# Side-chain preferences of an antibody Fv against DsrE

A helical glutamate is the hub of this site on the bacterial sulfur reduction protein DsrE. In the starting antibody Fv, heavy-chain residues lie against it while a light-chain arginine pairs with its charge.

Target sequence: MEYPEFLLTLTAHERDSNNVTIAFTMGMKGAQKGYKTELILLSDGVHLAKKGYAETIDIGAPFKPMAELLPAFLEAGGTLKVCGNCMEHNGVKEEDLVEEAEIVSADYVVDAVMNSKRSLQLN

Starting Fv: VH: QVQLVQSGAEVKKPGSSVKVSCKASGGTFSKSHISWVRQAPGQGLEYLGEVFNGDDGTNYNKKFKGRVTITADKSTSTAYMELSSLRSEDTAVYYCARTDVTYGNLRGGKFYWGQGTMVTVSS VL: DVVMTQSPLSLPVTLGQPASISCRSSQSFPEKGARFRLNWFQQRPGQSPRRLIYKLSRRDSGVPDRFSGSGSGTDFTLKISRVEAEDVGVYYCMQRYWRPYTFGQGTKLEIK

Predicted complex (target, then binder):
Amino acid sequence: MEYPEFLLTLTAHERDSNNVTIAFTMGMKGAQKGYKTELILLSDGVHLAKKGYAETIDIGAPFKPMAELLPAFLEAGGTLKVCGNCMEHNGVKEEDLVEEAEIVSADYVVDAVMNSKRSLQLN
Amino acid sequence: QVQLVQSGAEVKKPGSSVKVSCKASGGTFSKSHISWVRQAPGQGLEYLGEVFNGDDGTNYNKKFKGRVTITADKSTSTAYMELSSLRSEDTAVYYCARTDVTYGNLRGGKFYWGQGTMVTVSS
Amino acid sequence: DVVMTQSPLSLPVTLGQPASISCRSSQSFPEKGARFRLNWFQQRPGQSPRRLIYKLSRRDSGVPDRFSGSGSGTDFTLKISRVEAEDVGVYYCMQRYWRPYTFGQGTKLEIK
Repeated sequence: MEYPEFLLTLTAHERDSNNVTIAFTMGMKGAQKGYKTELILLSDGVHLAKKGYAETIDIGAPFKPMAELLPAFLEAGGTLKVCGNCMEHNGVKEEDLVEEAEIVSADYVVDAVMNSKRSLQLN
Repeated sequence: QVQLVQSGAEVKKPGSSVKVSCKASGGTFSKSHISWVRQAPGQGLEYLGEVFNGDDGTNYNKKFKGRVTITADKSTSTAYMELSSLRSEDTAVYYCARTDVTYGNLRGGKFYWGQGTMVTVSS
Repeated sequence: DVVMTQSPLSLPVTLGQPASISCRSSQSFPEKGARFRLNWFQQRPGQSPRRLIYKLSRRDSGVPDRFSGSGSGTDFTLKISRVEAEDVGVYYCMQRYWRPYTFGQGTKLEIK
């Protein structure tokens, strides 16, 4: 199993649009710098991986809207992971997710945290 | 329609530097990134690095670390690749390629190549 | 670096017949999202490359439906259902999952 260099975890969704925006901005920048960058969505954050959800979040200049940040993160090489148990708890189904999202277990999340070089957790 | 026009062919001596330009027209330059790829005569393609035009992010193939610098000038919609300490094995056609980041990671964005710039390194 | 190994390197094909190009990676793509960073490019004689397939199996704009991509793990395939004269050129797979990004060595498609 290959683990990220720069790991982000995010538990927030629309209720904390600032932290959502910061997480994806830092993720985008990390991937652009060439770090193996991964963002894991946990708790309420799993909703962010749903098709069309990113378009609902825009905290305004100087920050990019999520409609730009999510695709920019992925295009720069960032990897998006979603906690399966958190999806079940939140009623998010696999067919609701953007194609690029990968469903992971709690065991994977612990391993990613323990084996990444650095992590940034936003809530 | 997006077009990428590269600077003309160059002949260089070993140990010198070359700077290739890639002028983009059409689309939104700040929502795109420019990758650089080279092709030695009769050989395949090799990735050098990229610049994320709106974010000033860059990354490089570690094989070229310290020798390659990739930049962008938003005011002229032009990306540059500079390769220093040239060797005969750096003789190649150098291509720029543009990816537009719009909606979705790989959706809607077009992928464009410049015409190529021949760089010949001979003693 | 992750090595992408194509076979065959030279592919003579009769017009109208199918063609298949294999690309094998030196590391297994660990998850389905990782496979979406596999691309295919075509380089016609004397031209710049162009993208054919992105996200493993999606045809780029203007690419005929006779081109298709598939695969998983270490094994990926570009198929052309009926080769036409304009398909002559060199085909490259490319991975954009591991840094640095790498291309296969190319498959030269020729008409017999």

That glutamate is target E75. Binder residues are marked HC or LC for heavy or light chain, and numbering runs sequentially along each chain. All structures and binding effects described here are computed, not measured. Each variant is compared with the parent sequence, the best design so far, which changes only when an edit is carried forward.

## 1. HC F52E

Predicted affinity falls sharply with HC F52E. The parent's CDR-H2 phenylalanine rests against target Q32 and A76, whereas the variant cannot be placed reliably. A carboxylate is probably a poor substitute for a nonpolar ring covering this patch.

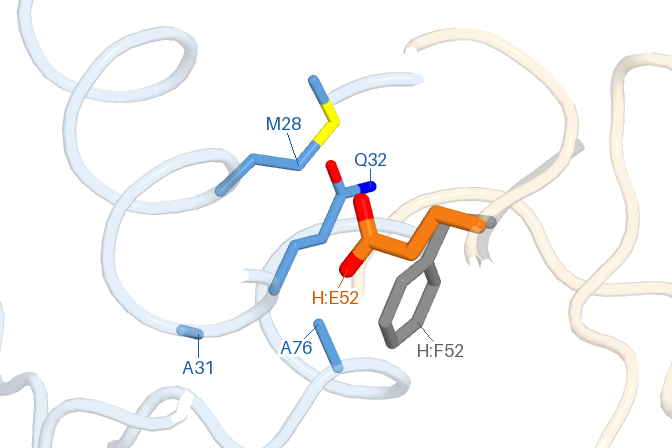
HC F52E overlaid on the parent pose, with the old side chain gray, the new one orange, and target M28, A31, Q32 and A76 blue. Only one of the repeated predictions is pictured each time, with dashes for its possible hydrogen bonds; the description keeps to bonds found in a majority of the models.

## 2. LC Y101T

LC Y101T is much less likely to bind, by the model. This CDR-L3 tyrosine only grazes target A76 and G77, yet threonine leaves the complex uncertain. Such light contact hardly explains the loss, so the ring may support the binder's own structure.

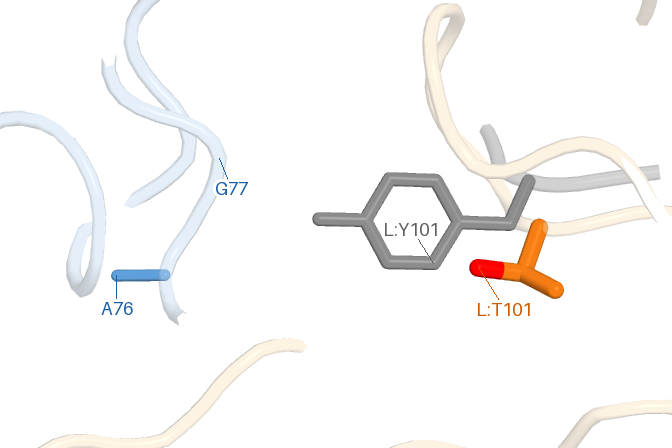
LC Y101T beside target A76 and G77.

## 3. LC R37W

With LC R37W, computed binding stays about level. The CDR-L1 arginine hydrogen-bonds to the backbone of target L74 and G78 and lies against G77; tryptophan retains only the G77 contact. LC E31 also loses its salt bridge to target K81. New contacts may compensate, including a hydrogen bond from HC R107 to the target G78 backbone.

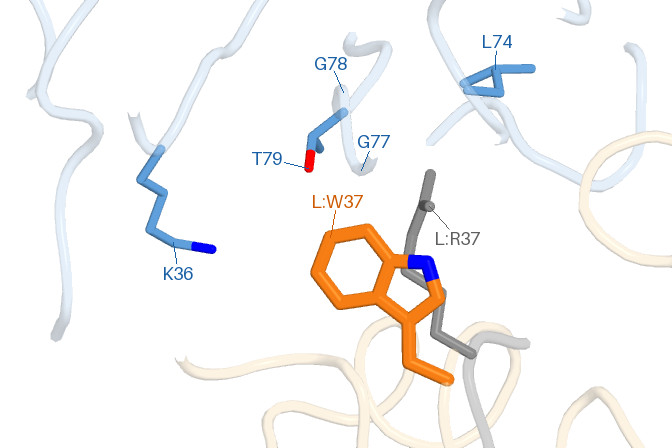
LC R37W with target L74, G77 and G78.

## 4. LC R37K

LC R37K is expected to hurt considerably. Lysine preserves the charge but yields no dependable binding geometry. Since tryptophan is tolerated, a broad, flat group against target G77 may matter more than charge.

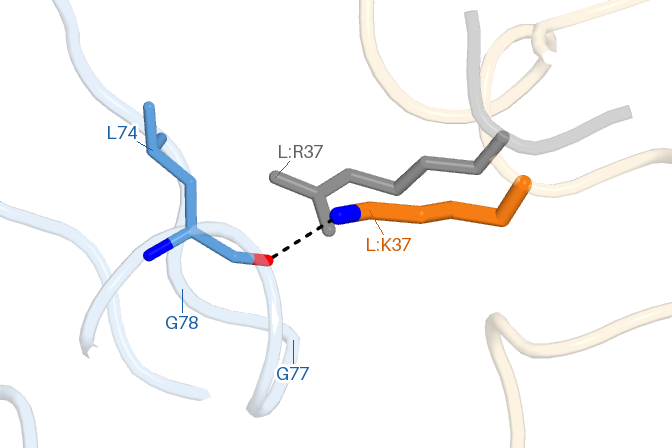
LC R37K near target L74, G77 and G78.

## 5. HC G57D

Computed binding goes down steeply for HC G57D. The CDR-H2 glycine just brushes target Q32, and the variant's placement is unresolved. The loop may need glycine's backbone freedom or lack room for a charged side chain.

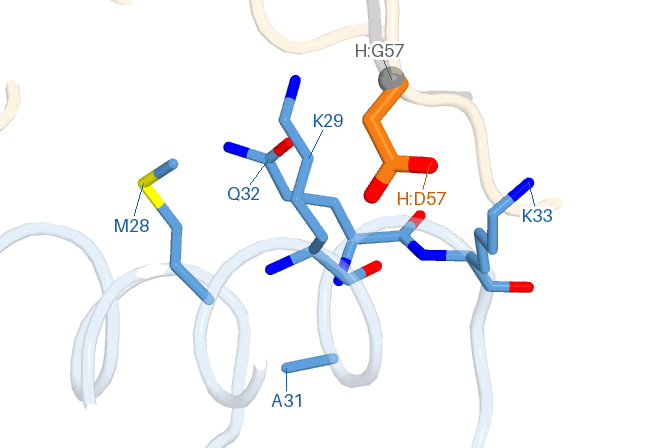
HC G57D overlaid on the parent pose, near target K29, Q32 and K33.

## 6. HC N53S

HC N53S greatly decreases predicted affinity. The asparagine has no persistent target contact and the variant has no trustworthy pose, so contacts offer no explanation. A role in shaping CDR-H2 is possible.

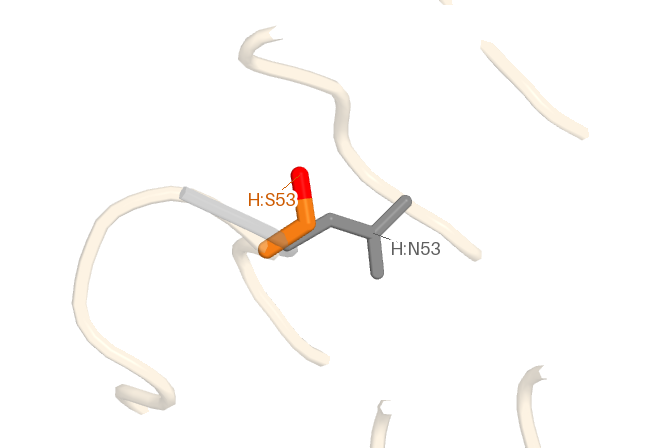
HC N53S overlaid on the parent pose, with no target residue close enough to show.

## 7. HC N59D

By the model, HC N59D makes binding far less likely. The parent amide hydrogen-bonds to the target Q32 backbone, while the variant settles into no clear arrangement. Aspartate has a similar shape but lacks the amide's hydrogen-bond donor, which may account for the loss.

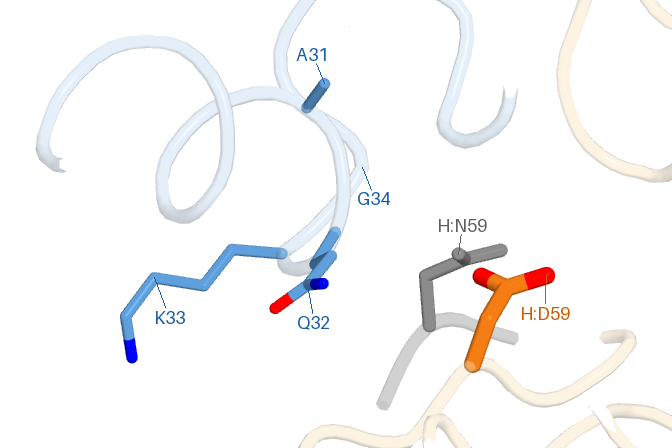
HC N59D alongside target A31, Q32, K33 and G34.

## 8. LC Y97D

Predicted affinity falls a long way with LC Y97D. The CDR-L3 tyrosine hydrogen-bonds to target K36, but aspartate makes no lasting contact, probably being too short despite its complementary charge. LC E31 also loses its contacts with target K81 and E102.

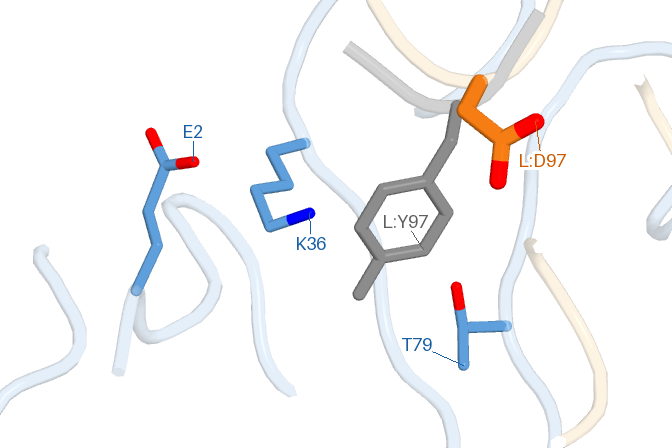
LC Y97D with target E2, K36 and T79.

## 9. HC F52H

HC F52H is expected to hurt badly. Phenylalanine's packing against target Q32 and A76 gives way to an uncertain complex. Histidine is aromatic but smaller and more polar, so together with glutamate it suggests a need for hydrophobic bulk here.

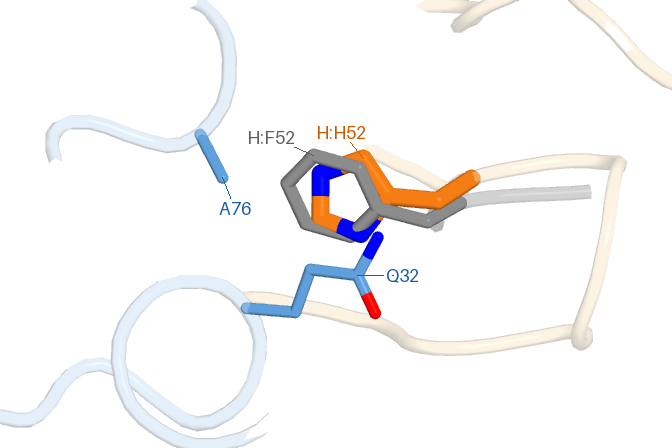
HC F52H beside target Q32 and A76.

## 10. HC G54I

Predicted affinity rises substantially with HC G54I, and the edit is carried forward. Where glycine makes no sustained contact, isoleucine reaches from CDR-H2 to target M28, K64 and E68. It plausibly covers the methionine and the aliphatic stems of the charged residues. This apparently outweighs losses elsewhere, including the salt bridge between HC D55 and target K64.

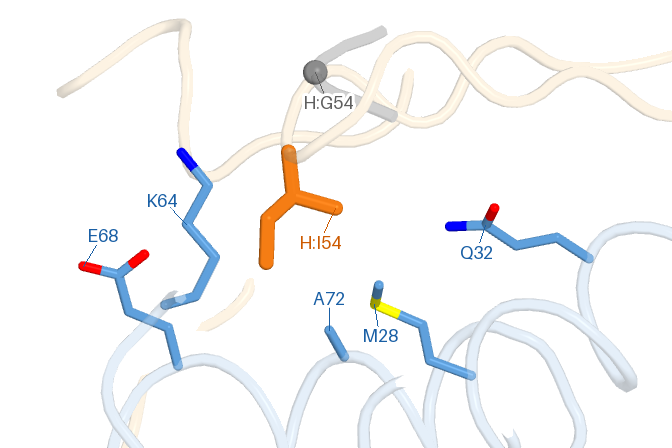
HC G54I among target M28, K64, E68 and A72.

## 11. HC H33N

HC H33N increases predicted affinity and joins the parent sequence. The CDR-H1 histidine presses against target E75, which asparagine scarcely reaches, and LC K55 stops packing against target E100. Reduced contact does not explain a gain, though the smaller residue may relieve crowding around target E75.

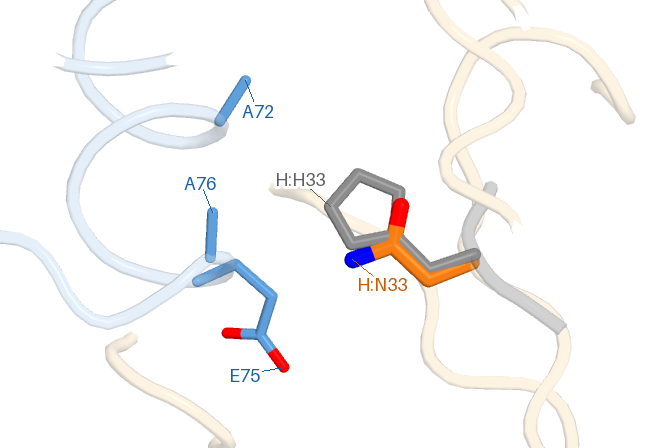
HC H33N near target A72, E75 and A76.

## 12. LC K32T

LC K32T leaves predicted affinity essentially unchanged. In the current parent, this CDR-L1 lysine only skims target E99, A101 and E102; threonine packs against E102 and hydrogen-bonds to it. Neighbouring LC E31 escapes nearby like charges but loses its salt bridge to target K81, so the effects may cancel.

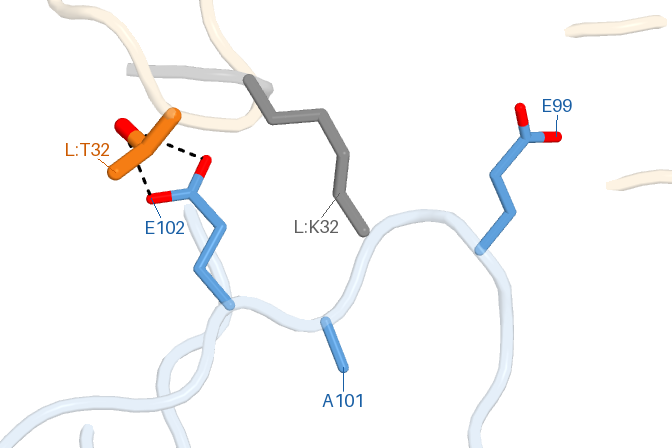
LC K32T with target E99, A101 and E102.

## 13. HC T58S

Computed binding holds steady with HC T58S. Either CDR-H2 residue makes only glancing contact with target Q32, suggesting that threonine's methyl group contributes little.

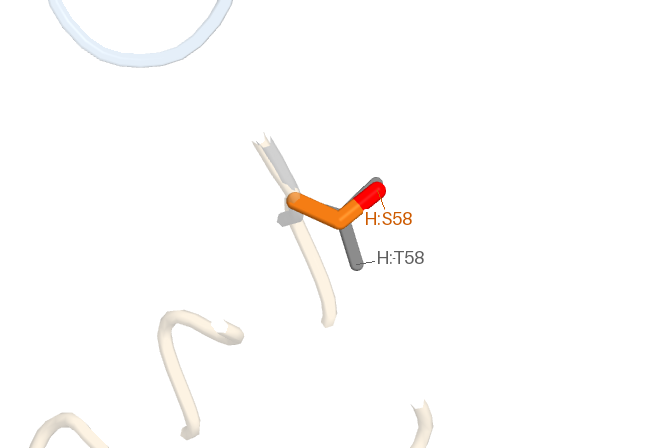
HC T58S, with no target residue near enough to draw.

## 14. HC V101Y

HC V101Y is about as likely to bind as the parent sequence, by the model. Valine and tyrosine both sit against target P71, A72 and E75. This CDR-H3 position seems to have room for a ring without profiting from it.

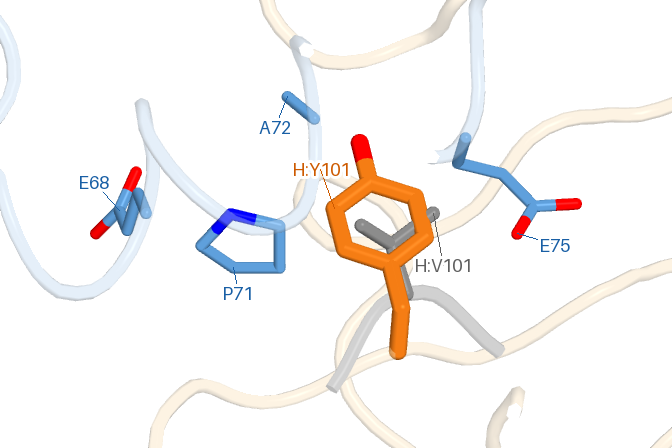
HC V101Y against target P71, A72 and E75.

## 15. HC R107L

Computed binding goes up with HC R107L, which is carried forward. The CDR-H3 arginine forms a salt bridge with target E75, whereas leucine nestles against target L74, E75 and E100. Nonpolar packing may be worth more here than an ion pair that must shed water. Other shifts may contribute: HC K31 gains a salt bridge to target E68 and HC Y103 a hydrogen bond to the target Y53 backbone, although LC W98 loses its bond to target E2.

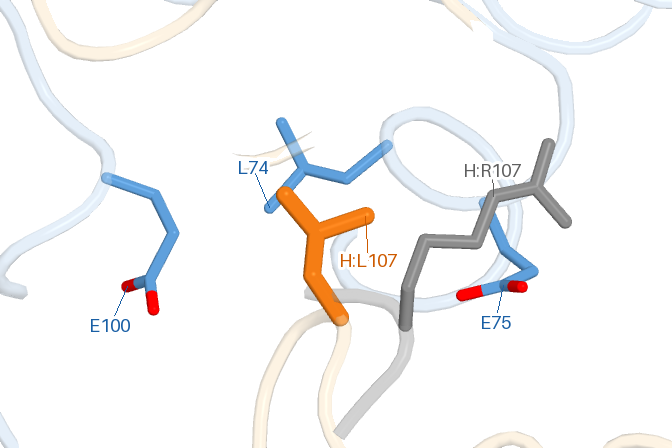
HC R107L among target L74, E75 and E100.

## 16. LC F36Y

LC F36Y is expected neither to help nor to hurt. The CDR-L1 ring stays against target E99 and E100, and the added hydroxyl hydrogen-bonds to E99. That bond may merely replace interactions with water.

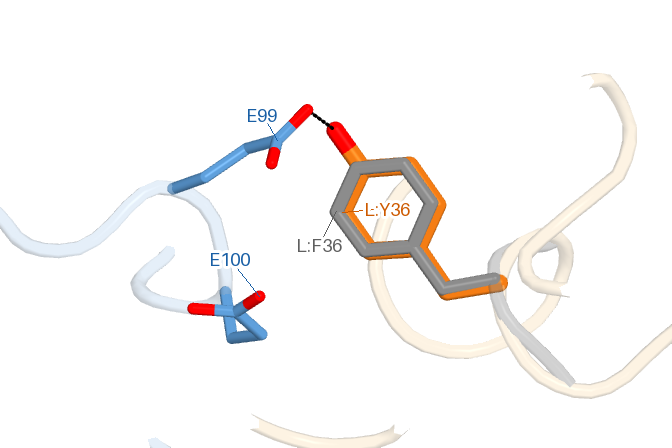
LC F36Y beside target E99 and E100.

## 17. LC Y101F

Predicted affinity is about the same with LC Y101F. Tyrosine's faint contacts with target E75, A76 and G77 disappear; LC W98 regains its bond to target E2, while LC R37 stops packing against target G77. Set against the threonine variant, this suggests that the ring matters and the hydroxyl is dispensable.

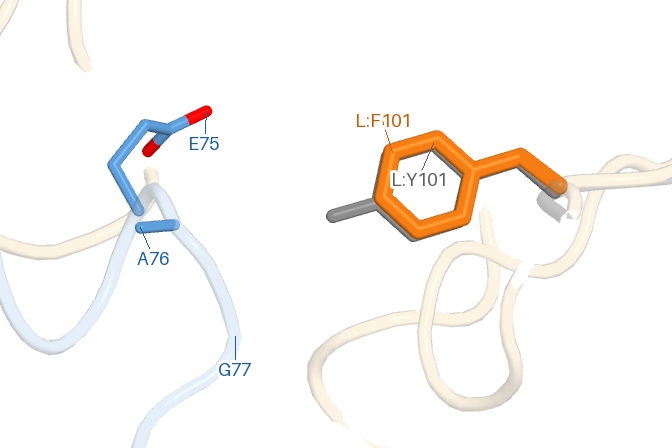
LC Y101F near target E75, A76 and G77.

## The resulting Fv and the preferences of the site

The best design overall is HC H33N + HC G54I + HC R107L, with predicted affinity far above that of the starting Fv.

Final sequence: VH: QVQLVQSGAEVKKPGSSVKVSCKASGGTFSKSNISWVRQAPGQGLEYLGEVFNIDDGTNYNKKFKGRVTITADKSTSTAYMELSSLRSEDTAVYYCARTDVTYGNLLGGKFYWGQGTMVTVSS VL: DVVMTQSPLSLPVTLGQPASISCRSSQSFPEKGARFRLNWFQQRPGQSPRRLIYKLSRRDSGVPDRFSGSGSGTDFTLKISRVEAEDVGVYYCMQRYWRPYTFGQGTKLEIK

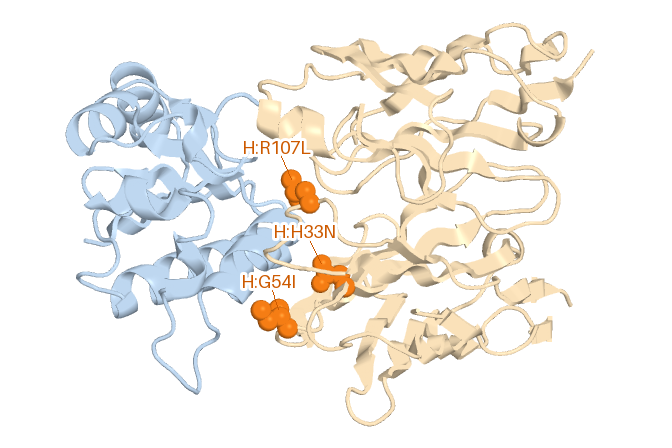
The final complex, with the target pale blue, the binder pale orange, and side chains that differ from the start as orange spheres.

The predictions favor hydrophobic heavy-chain packing, even on this highly charged surface: HC F52 against target Q32 and A76, isoleucine at HC 54 beside target M28, and leucine at HC 107 beside target L74. Around target E75, they prefer asparagine to histidine at HC 33 and accept valine or tyrosine at HC 101, while LC R96 supplies a salt bridge. LC K55 and LC R58 pair with target E99, although no variant tests these basic residues.

In the light chain, the predictions favor arginine or tryptophan at LC 37, tyrosine at LC 97 and an aromatic ring at LC 101. Added hydrogen bonds from LC 32 or LC 36 bring no computed benefit. The changes to avoid, by the model, are polar replacements at HC 52, serine at HC 53, lysine at LC 37, threonine at LC 101, and aspartate at HC 57, HC 59 or LC 97.